Biochemist: The site on this serine/threonine protein kinase mixes greasy, aromatic side chains with charged ones, so a binder has to cover the first kind without stranding the second. Our binder is a helical minibinder of 93 residues.

The target sequence is MNYQKYGIDPAFVERIKMKMKNPQTKERVKQILEGATKADLQNRPKVAKLLGKISVVLGENLTAVQKNQIIDFVIAQKIDPGNTFHLIKLWGMFR

The starting binder is SKELAQRAEDNLQEFLDEVADDIGDKKLSNKEVLKIARKAIKKVSKKHGLSKKIGKLMLEMIKDFQAKKRSFDVYDRIMDKYVAKVAKVLAAQ

Predicted complex (target, then binder):
Amino acid sequence: MNYQKYGIDPAFVERIKMKMKNPQTKERVKQILEGATKADLQNRPKVAKLLGKISVVLGENLTAVQKNQIIDFVIAQKIDPGNTFHLIKLWGMFR
Amino acid sequence: SKELAQRAEDNLQEFLDEVADDIGDKKLSNKEVLKIARKAIKKVSKKHGLSKKIGKLMLEMIKDFQAKKRSFDVYDRIMDKYVAKVAKVLAAQ
Repeated sequence: MNYQKYGIDPAFVERIKMKMKNPQTKERVKQILEGATKADLQNRPKVAKLLGKISVVLGENLTAVQKNQIIDFVIAQKIDPGNTFHLIKLWGMFR
Repeated sequence: SKELAQRAEDNLQEFLDEVADDIGDKKLSNKEVLKIARKAIKKVSKKHGLSKKIGKLMLEMIKDFQAKKRSFDVYDRIMDKYVAKVAKVLAAQ
């Protein structure tokens, strides 16, 4: 996976994965992402809003640098939620 | 064992990442995706010394993803199923 290319710390990703093992946390994150469109996931302000909501659920205080790195990564993936394997890729980040 | 289940998880996640990377943003038929999956199976199997049985399970997993509802809950159930099956094959080796 190429998230490290965007400066995203593997230790941070592993911490998020551990938090996502909690079923209530997983469900809350899933609800935030539900209904997100391809256009939403290519729009920096909308991605930033989704990330803000997710960071609150996860109890993570992201720096401005971390926020931009994550947004850049998400935009670069060109995620289409109607595409099965794009959704599998997104799901895999949180499994 | 926990160790074999984790190995199975890691191998299957790497396989899915390889397939997703190869697909990119292309619009591909189920048949075209299976062709990419077979290529990814060869690569991941060579890298990790995985048996033909595991390669067959990887392909079956792709078919399940293609056939089932697009939801995280369904994807969790599919992944749990194949982690268990791959771990069983690893234990028999």

Structural biologist: Every structure and outcome here is a computational prediction, and none comes from an assay. Each candidate is compared with the parent sequence, the best binder up to that point.

Biochemist: What happens with glutamine 13 to aspartate, alanine 20 to valine, phenylalanine 72 to threonine and aspartate 76 to valine?

Structural biologist: Gln13 and Ala20 only graze the target. Phe72 rests on its Lys30, Leu87, Leu90 and Trp91, while Asp76 forms salt bridges with its Lys26 and Arg95 and hydrogen-bonds to Trp91. The candidate is predicted to weaken binding greatly, and no reliable pose emerges. Losing a large hydrophobic group and an acid together probably explains it.

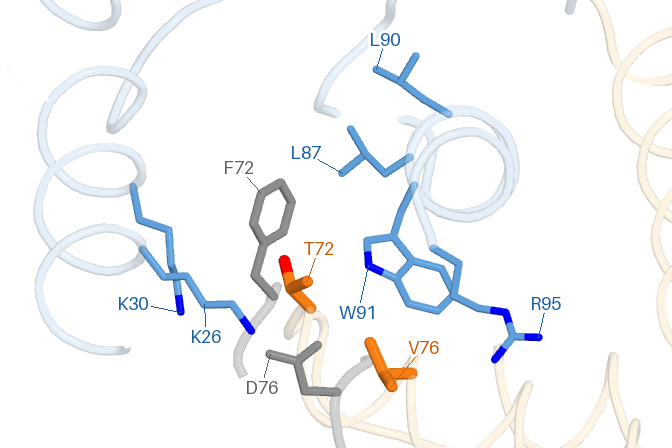
Phenylalanine 72 to threonine and aspartate 76 to valine near target Lys26, Trp91 and Arg95, with old side chains gray, new ones orange and target residues blue. Dashes in these pictures mark polar contacts in a single prediction; the description keeps to bonds found in a majority of the models.

Biochemist: And glutamate 9 to arginine with lysine 68 to valine?

Structural biologist: Glu9 pairs with target Arg95; Lys68 has no lasting partner. Predicted binding is reduced, and the placement becomes uncertain. The charge reversal may set one arginine against another.

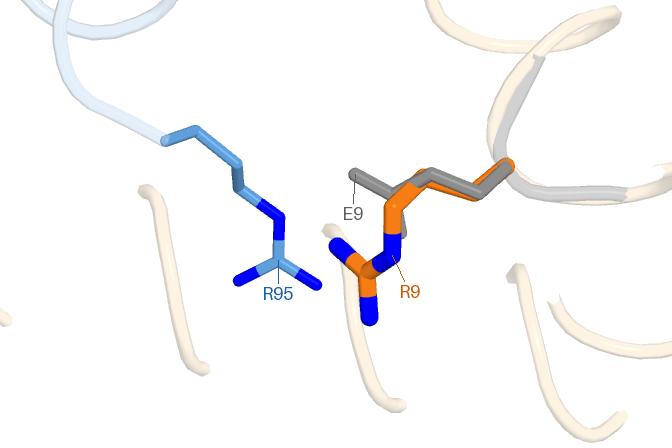
Glutamate 9 to arginine, overlaid on the parent pose beside target Arg95.

Biochemist: What about aspartate 73 to asparagine alone?

Structural biologist: Asp73 bridges to target Lys30 but also lies near the negative Glu27. Predicted binding is essentially unchanged. The pose shifts, and Asn73 just brushes target Lys26. Removing an attraction and a repulsion together may roughly cancel out.

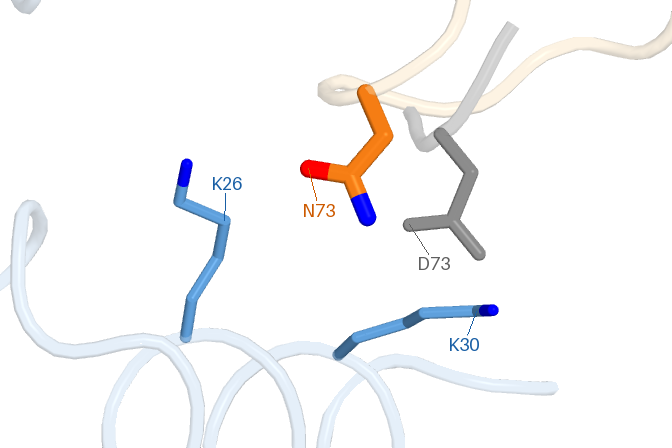
Aspartate 73 to asparagine, with target Lys26 and Lys30.

Biochemist: Take glutamate 9 to aspartate, valine 33 to methionine, isoleucine 62 to valine and aspartate 76 to leucine.

Structural biologist: Val33 and Ile62 both lean on target Phe85, and the two acids share its Arg95. The modelled interaction gets much weaker, with no dependable pose. Leucine cannot replace the salt bridges of Asp76, though disturbed packing around Phe85 could also contribute.

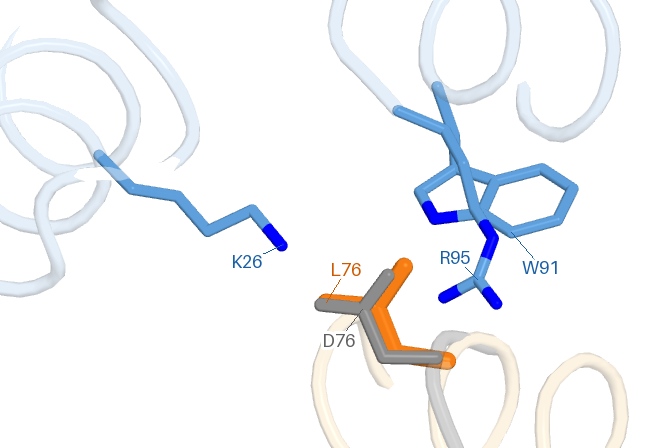
Aspartate 76 to leucine, overlaid on the parent pose with target Lys26, Trp91 and Arg95.

Biochemist: How does tyrosine 75 to aspartate fare?

Structural biologist: Tyr75 lies against target Leu87, Ile88 and Trp91. The modelled interface deteriorates, and the binder cannot be placed with confidence. A short, charged side chain likely covers this hydrophobic patch poorly and is costly to strip of water.

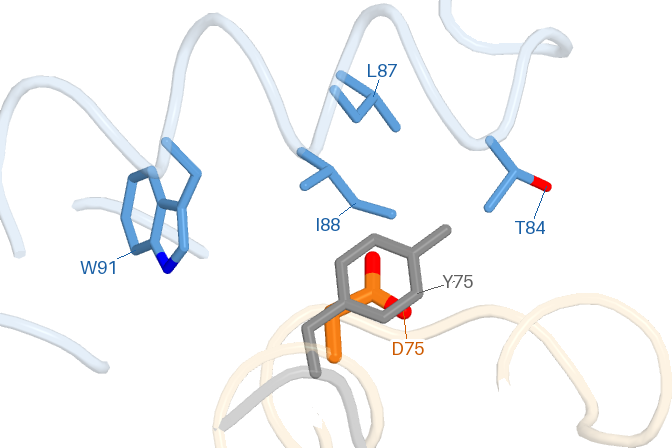
Tyrosine 75 to aspartate, with target Leu87, Ile88 and Trp91.

Biochemist: Suppose we combine glutamate 9 to aspartate, alanine 20 to isoleucine and valine 33 to isoleucine.

Structural biologist: On the target, Glu9 pairs with Arg95, Ala20 skims Phe85 and Lys89, and Val33 meets Phe85. Predicted binding stays about the same, so the parent sequence stands. Asp9 and Ile33 keep those partners, and Ile20 reaches Ile88 and Lys89. However, binder Val19 leaves Phe85 and Asp76 loses Arg95, so gains and losses may balance.

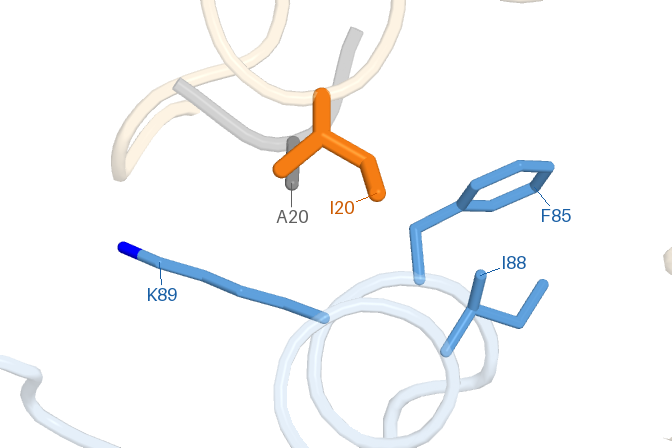
Alanine 20 to isoleucine, with target Phe85, Ile88 and Lys89.

Biochemist: What of valine 33 to isoleucine, arginine 70 to isoleucine and phenylalanine 72 to leucine?

Structural biologist: Val33 touches target Phe85, Arg70 lies along its Gly82 and Thr84, and Phe72 covers the patch around its Trp91. The modelled interface improves, and this becomes the parent sequence. Ile33 stays on Phe85, Ile70 adds target Asn83 and Leu87, and Leu72 trades target Leu90 for target Leu33. Aliphatic side chains may fit this surface better, but no single mutation can take the credit.

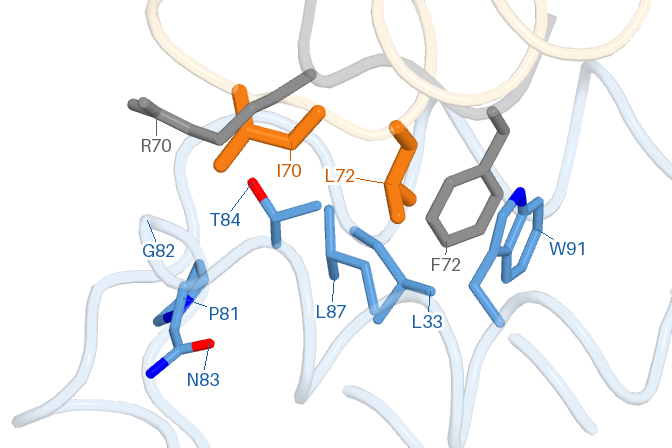
Arginine 70 to isoleucine and phenylalanine 72 to leucine, with target Leu33, Thr84, Leu87 and Trp91.

Biochemist: On that background, what about alanine 20 to isoleucine with aspartate 22 to glutamate?

Structural biologist: Ala20 now sits against target Phe85 and Lys89, while Asp22 makes no steady contact. The pair is predicted to strengthen binding and is carried forward. Ile20 adds target Ile88, and Glu22 remains unengaged. The pose shifts, restoring a backbone hydrogen bond from binder Gly24 to target His86. Fuller packing by Ile20 is plausible, although it brought no net gain in its earlier combination.

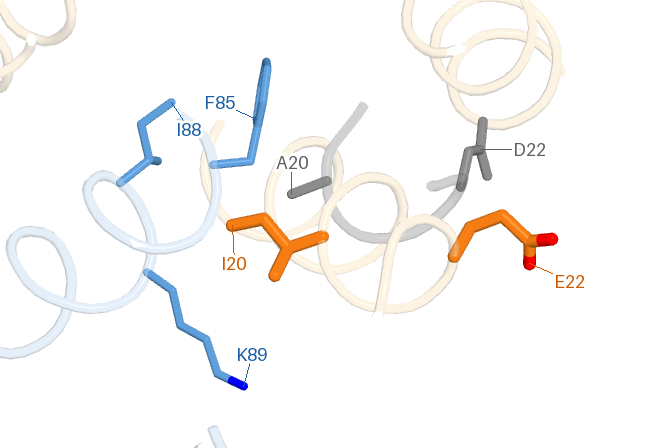
Alanine 20 to isoleucine and aspartate 22 to glutamate, with target Phe85, Ile88 and Lys89.

Biochemist: And isoleucine 62 to tyrosine with isoleucine 70 to valine?

Structural biologist: In the current pose Ile62 contacts target Phe85, and Ile70 contacts target Leu87. The modelled interaction gets weaker. Both partners are kept, and Val70 even gains a backbone hydrogen bond to target Trp91, but the Gly24 bond disappears. Tyrosine may crowd Phe85, or valine may cover too little.

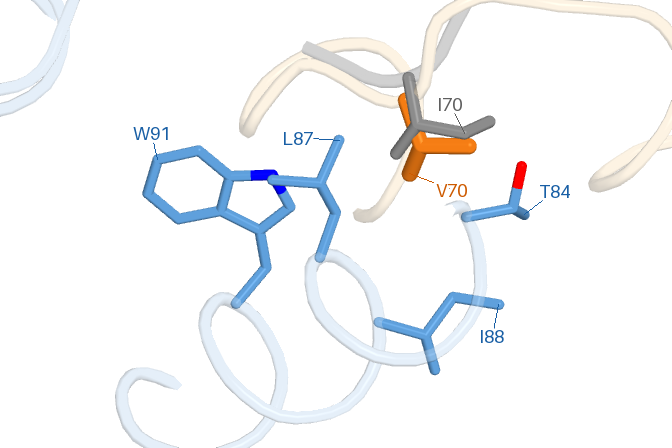
Isoleucine 70 to valine, with target Thr84, Leu87, Ile88 and Trp91.

Biochemist: What does tyrosine 75 to methionine do?

Structural biologist: Tyr75 now spans target Ile88, Trp91, Gly92 and Arg95. Predicted binding is sharply reduced. Met75 retains Ile88 and Trp91 but reaches neither of the others. Considering aspartate too, this position seems to need the broad ring of tyrosine, since hydrophobicity alone falls short.

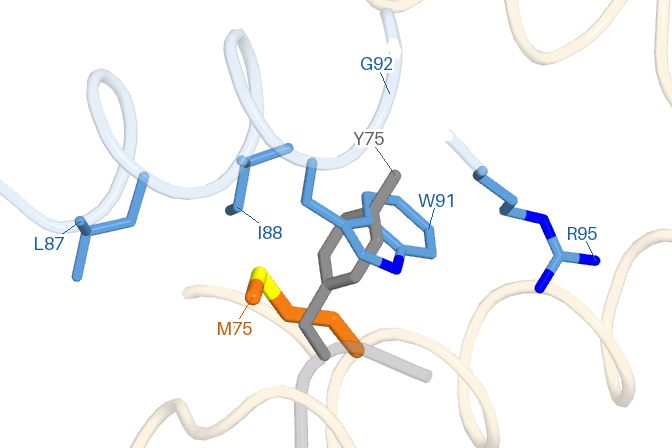
Tyrosine 75 to methionine, with target Ile88, Trp91, Gly92 and Arg95.

Biochemist: How about serine 71 to asparagine?

Structural biologist: Ser71, in a loop, makes only glancing contact with target Trp91. Predicted binding is improved, and Asn71 joins the parent sequence. It lightly touches target Lys30 as well as Trp91. That hardly explains the gain; asparagine might suit the turn into the fourth helix.

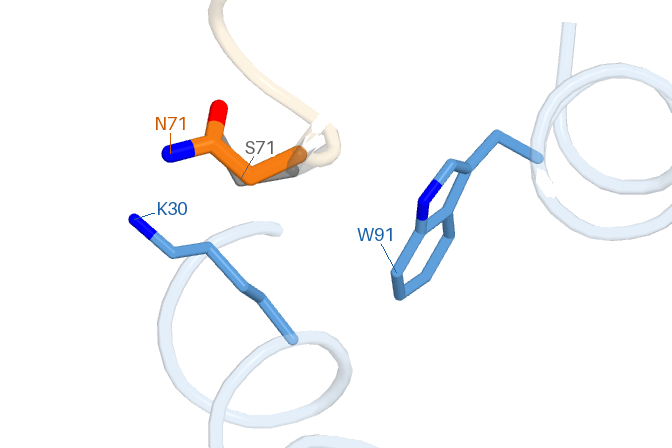
Serine 71 to asparagine, with target Lys30 and Trp91.

Biochemist: What about glutamate 18 to leucine with asparagine 30 to lysine?

Structural biologist: Neither binder residue engages the target. Predicted binding is about level, and the parent sequence stays. The replacements find no partners either, which probably explains the indifference.

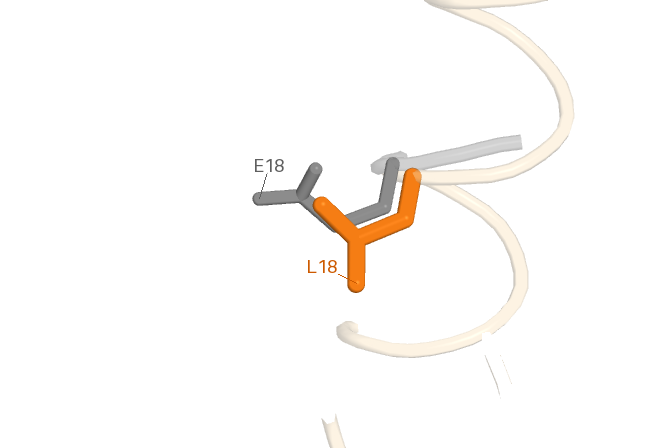
Glutamate 18 to leucine, with no target residue close enough to draw.

Biochemist: Consider isoleucine 33 to valine, aspartate 73 to leucine and methionine 79 to glutamate.

Structural biologist: Ile33 meets target Phe85, Asp73 now bridges to its Lys26 and Lys30, and Met79 lies along its Arg95. The modelled interface deteriorates severely, leaving no trustworthy pose. Asparagine was tolerated at position 73 earlier, so lost charge alone is a doubtful explanation. Leucine may suit those lysines badly, or Glu79 may sacrifice useful packing.

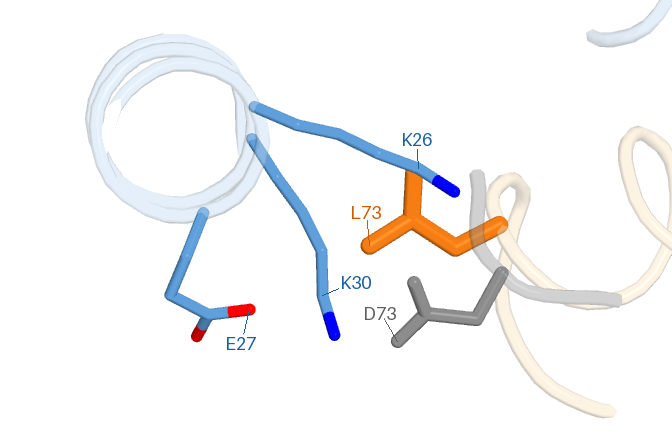
Aspartate 73 to leucine, overlaid on the parent pose with target Lys26, Glu27 and Lys30.

Biochemist: And isoleucine 70 to lysine with glutamine 93 to glutamate?

Structural biologist: Ile70 rests on target Leu87, while Gln93, at the binder's tip, has no partner. The modelled interaction gets far weaker. Lys70 hydrogen-bonds to the backbone of target Gly82 but abandons Leu87, and binder Val19 and Gly24 lose their contacts. Glu93 stays free, so lost hydrophobic packing at position 70 is the likelier cause.

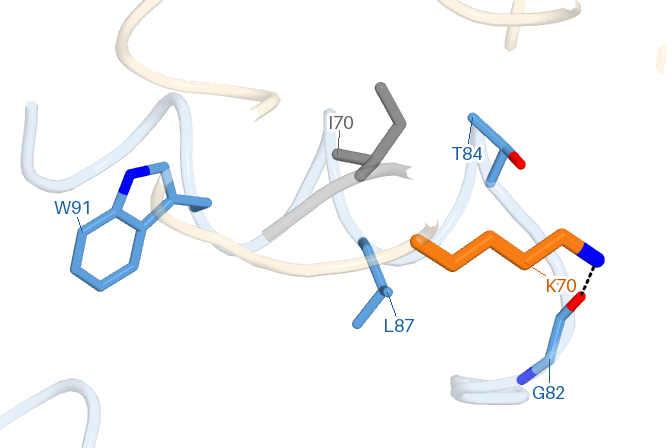
Isoleucine 70 to lysine, with target Gly82, Thr84, Leu87 and Trp91.

Biochemist: What happens with aspartate 76 to glutamine, aspartate 80 to histidine and valine 83 to asparagine?

Structural biologist: Binder Asp76 pairs with target Lys26 and Arg95. Binder Asp80 also pairs with Arg95, which Val83 merely grazes. These mutations are predicted to weaken binding. Gln76 keeps a hydrogen bond to Lys26, but His80 and Asn83 hold nothing. Arg95 is left with less negative charge around it, which likely matters.

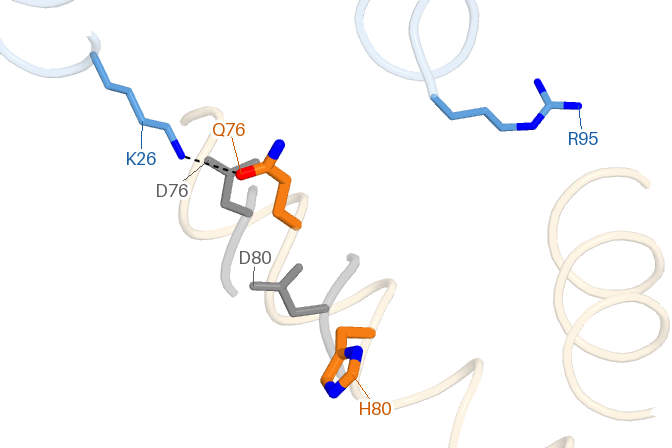
Aspartate 76 to glutamine and aspartate 80 to histidine, with target Lys26 and Arg95.

Biochemist: Take glutamate 9 to glutamine, isoleucine 33 to phenylalanine, phenylalanine 65 to arginine and aspartate 76 to serine.

Structural biologist: Both acids bridge to target Arg95, Ile33 contacts its Phe85, and Phe65 covers its Ile88. Predicted binding is greatly reduced, and no convincing pose remains. Removing acids while putting a charge against Ile88 probably harms both kinds of contact.

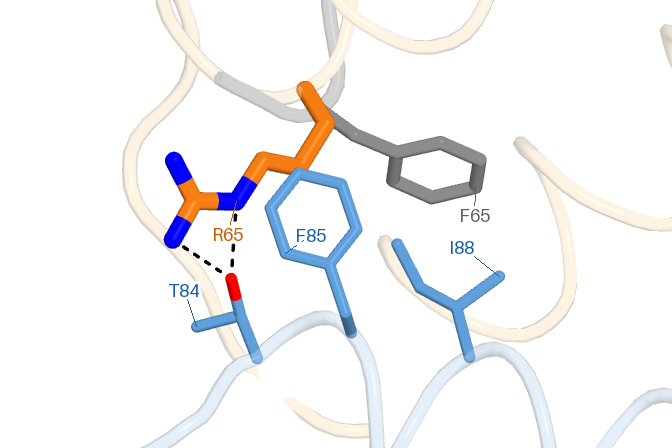
Phenylalanine 65 to arginine, with target Thr84, Phe85 and Ile88.

Biochemist: What of isoleucine 20 to glutamine, isoleucine 23 to phenylalanine and phenylalanine 65 to asparagine?

Structural biologist: On the target, Ile20 covers Phe85, Ile88 and Lys89, Ile23 touches Phe85, and Phe65 touches Ile88. The modelled interface deteriorates markedly, and the pose is unresolved. Polar amides are presumably poor partners for this greasy ridge, and the bulkier Phe23 may not fit.

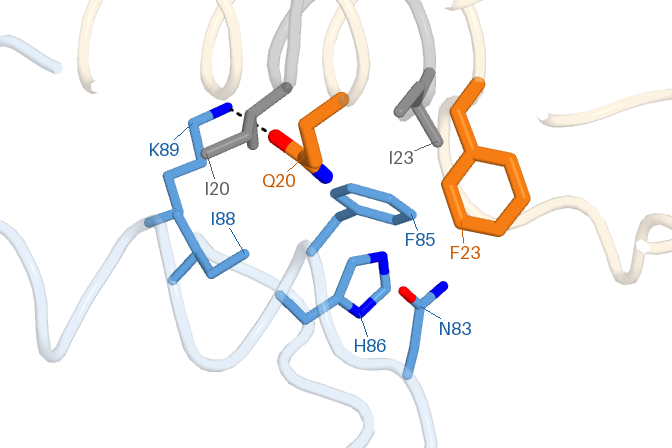
Isoleucine 20 to glutamine and isoleucine 23 to phenylalanine, with target Phe85, Ile88 and Lys89.

Biochemist: And asparagine 11 to leucine, phenylalanine 15 to leucine, aspartate 17 to glutamate and glutamate 18 to leucine?

Structural biologist: All lie in the binder's first helix, without steady target contacts. The modelled interaction gets stronger, and the mutations are kept. Only Glu17 approaches the target, brushing Met1, so contacts do not explain the result. Leucine and glutamate favor helices and might steady this one.

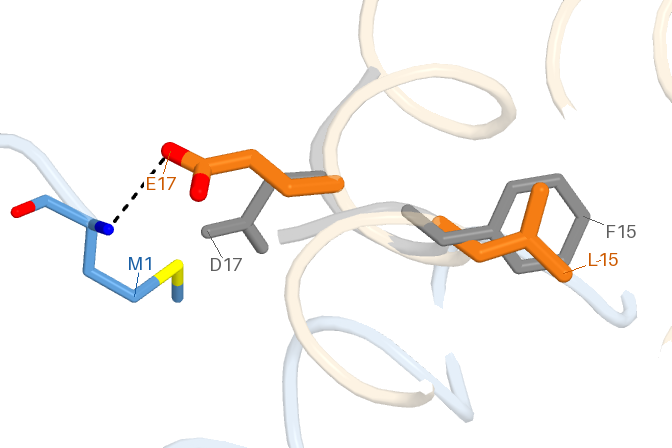
Aspartate 17 to glutamate and phenylalanine 15 to leucine, with target Met1.

Biochemist: Which binder comes out best overall?

Structural biologist: That last candidate. It has a confidently modelled interface, and its predicted binding is much improved over the start.

Its sequence is SKELAQRAEDLLQELLELVIDEIGDKKLSNKEILKIARKAIKKVSKKHGLSKKIGKLMLEMIKDFQAKKINLDVYDRIMDKYVAKVAKVLAAQ

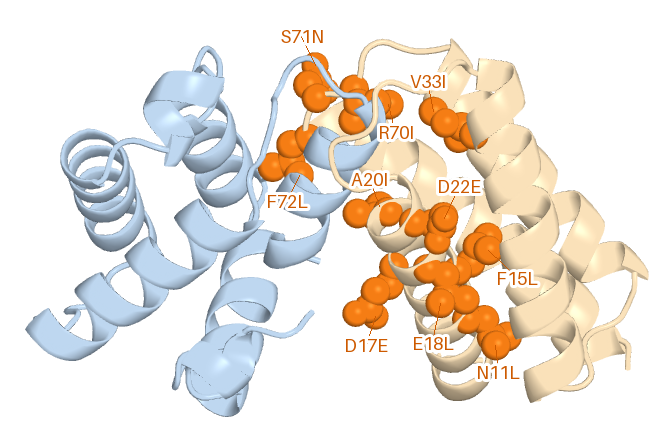
The final complex, with the target pale blue, the binder pale orange and side chains that differ from the start as orange spheres.

Biochemist: So what does this target want?

Structural biologist: The predictions favor a hydrophobic center with acids at its edge. Binder Val19, Ile20, Ile23, Ile33 and Ile62 surround target Phe85, while Leu16 and Phe65 cover target Ile88. Binder Ile70 meets target Leu87, Leu72 meets target Trp91, and Tyr75 stretches from Ile88 to Arg95. At the edge, binder Glu9, Asp76 and Asp80 pair with target Arg95, and Asp73 and Asp76 serve target Lys26, although position 73 tolerates asparagine.

Single mutations give the clearest support, favoring tyrosine at 75 and asparagine at 71. The combinations argue more tentatively against removing the acids facing Arg95, putting polar or charged groups at 20, 65, 70 or 72, and crowding Phe85 with additional aromatic rings.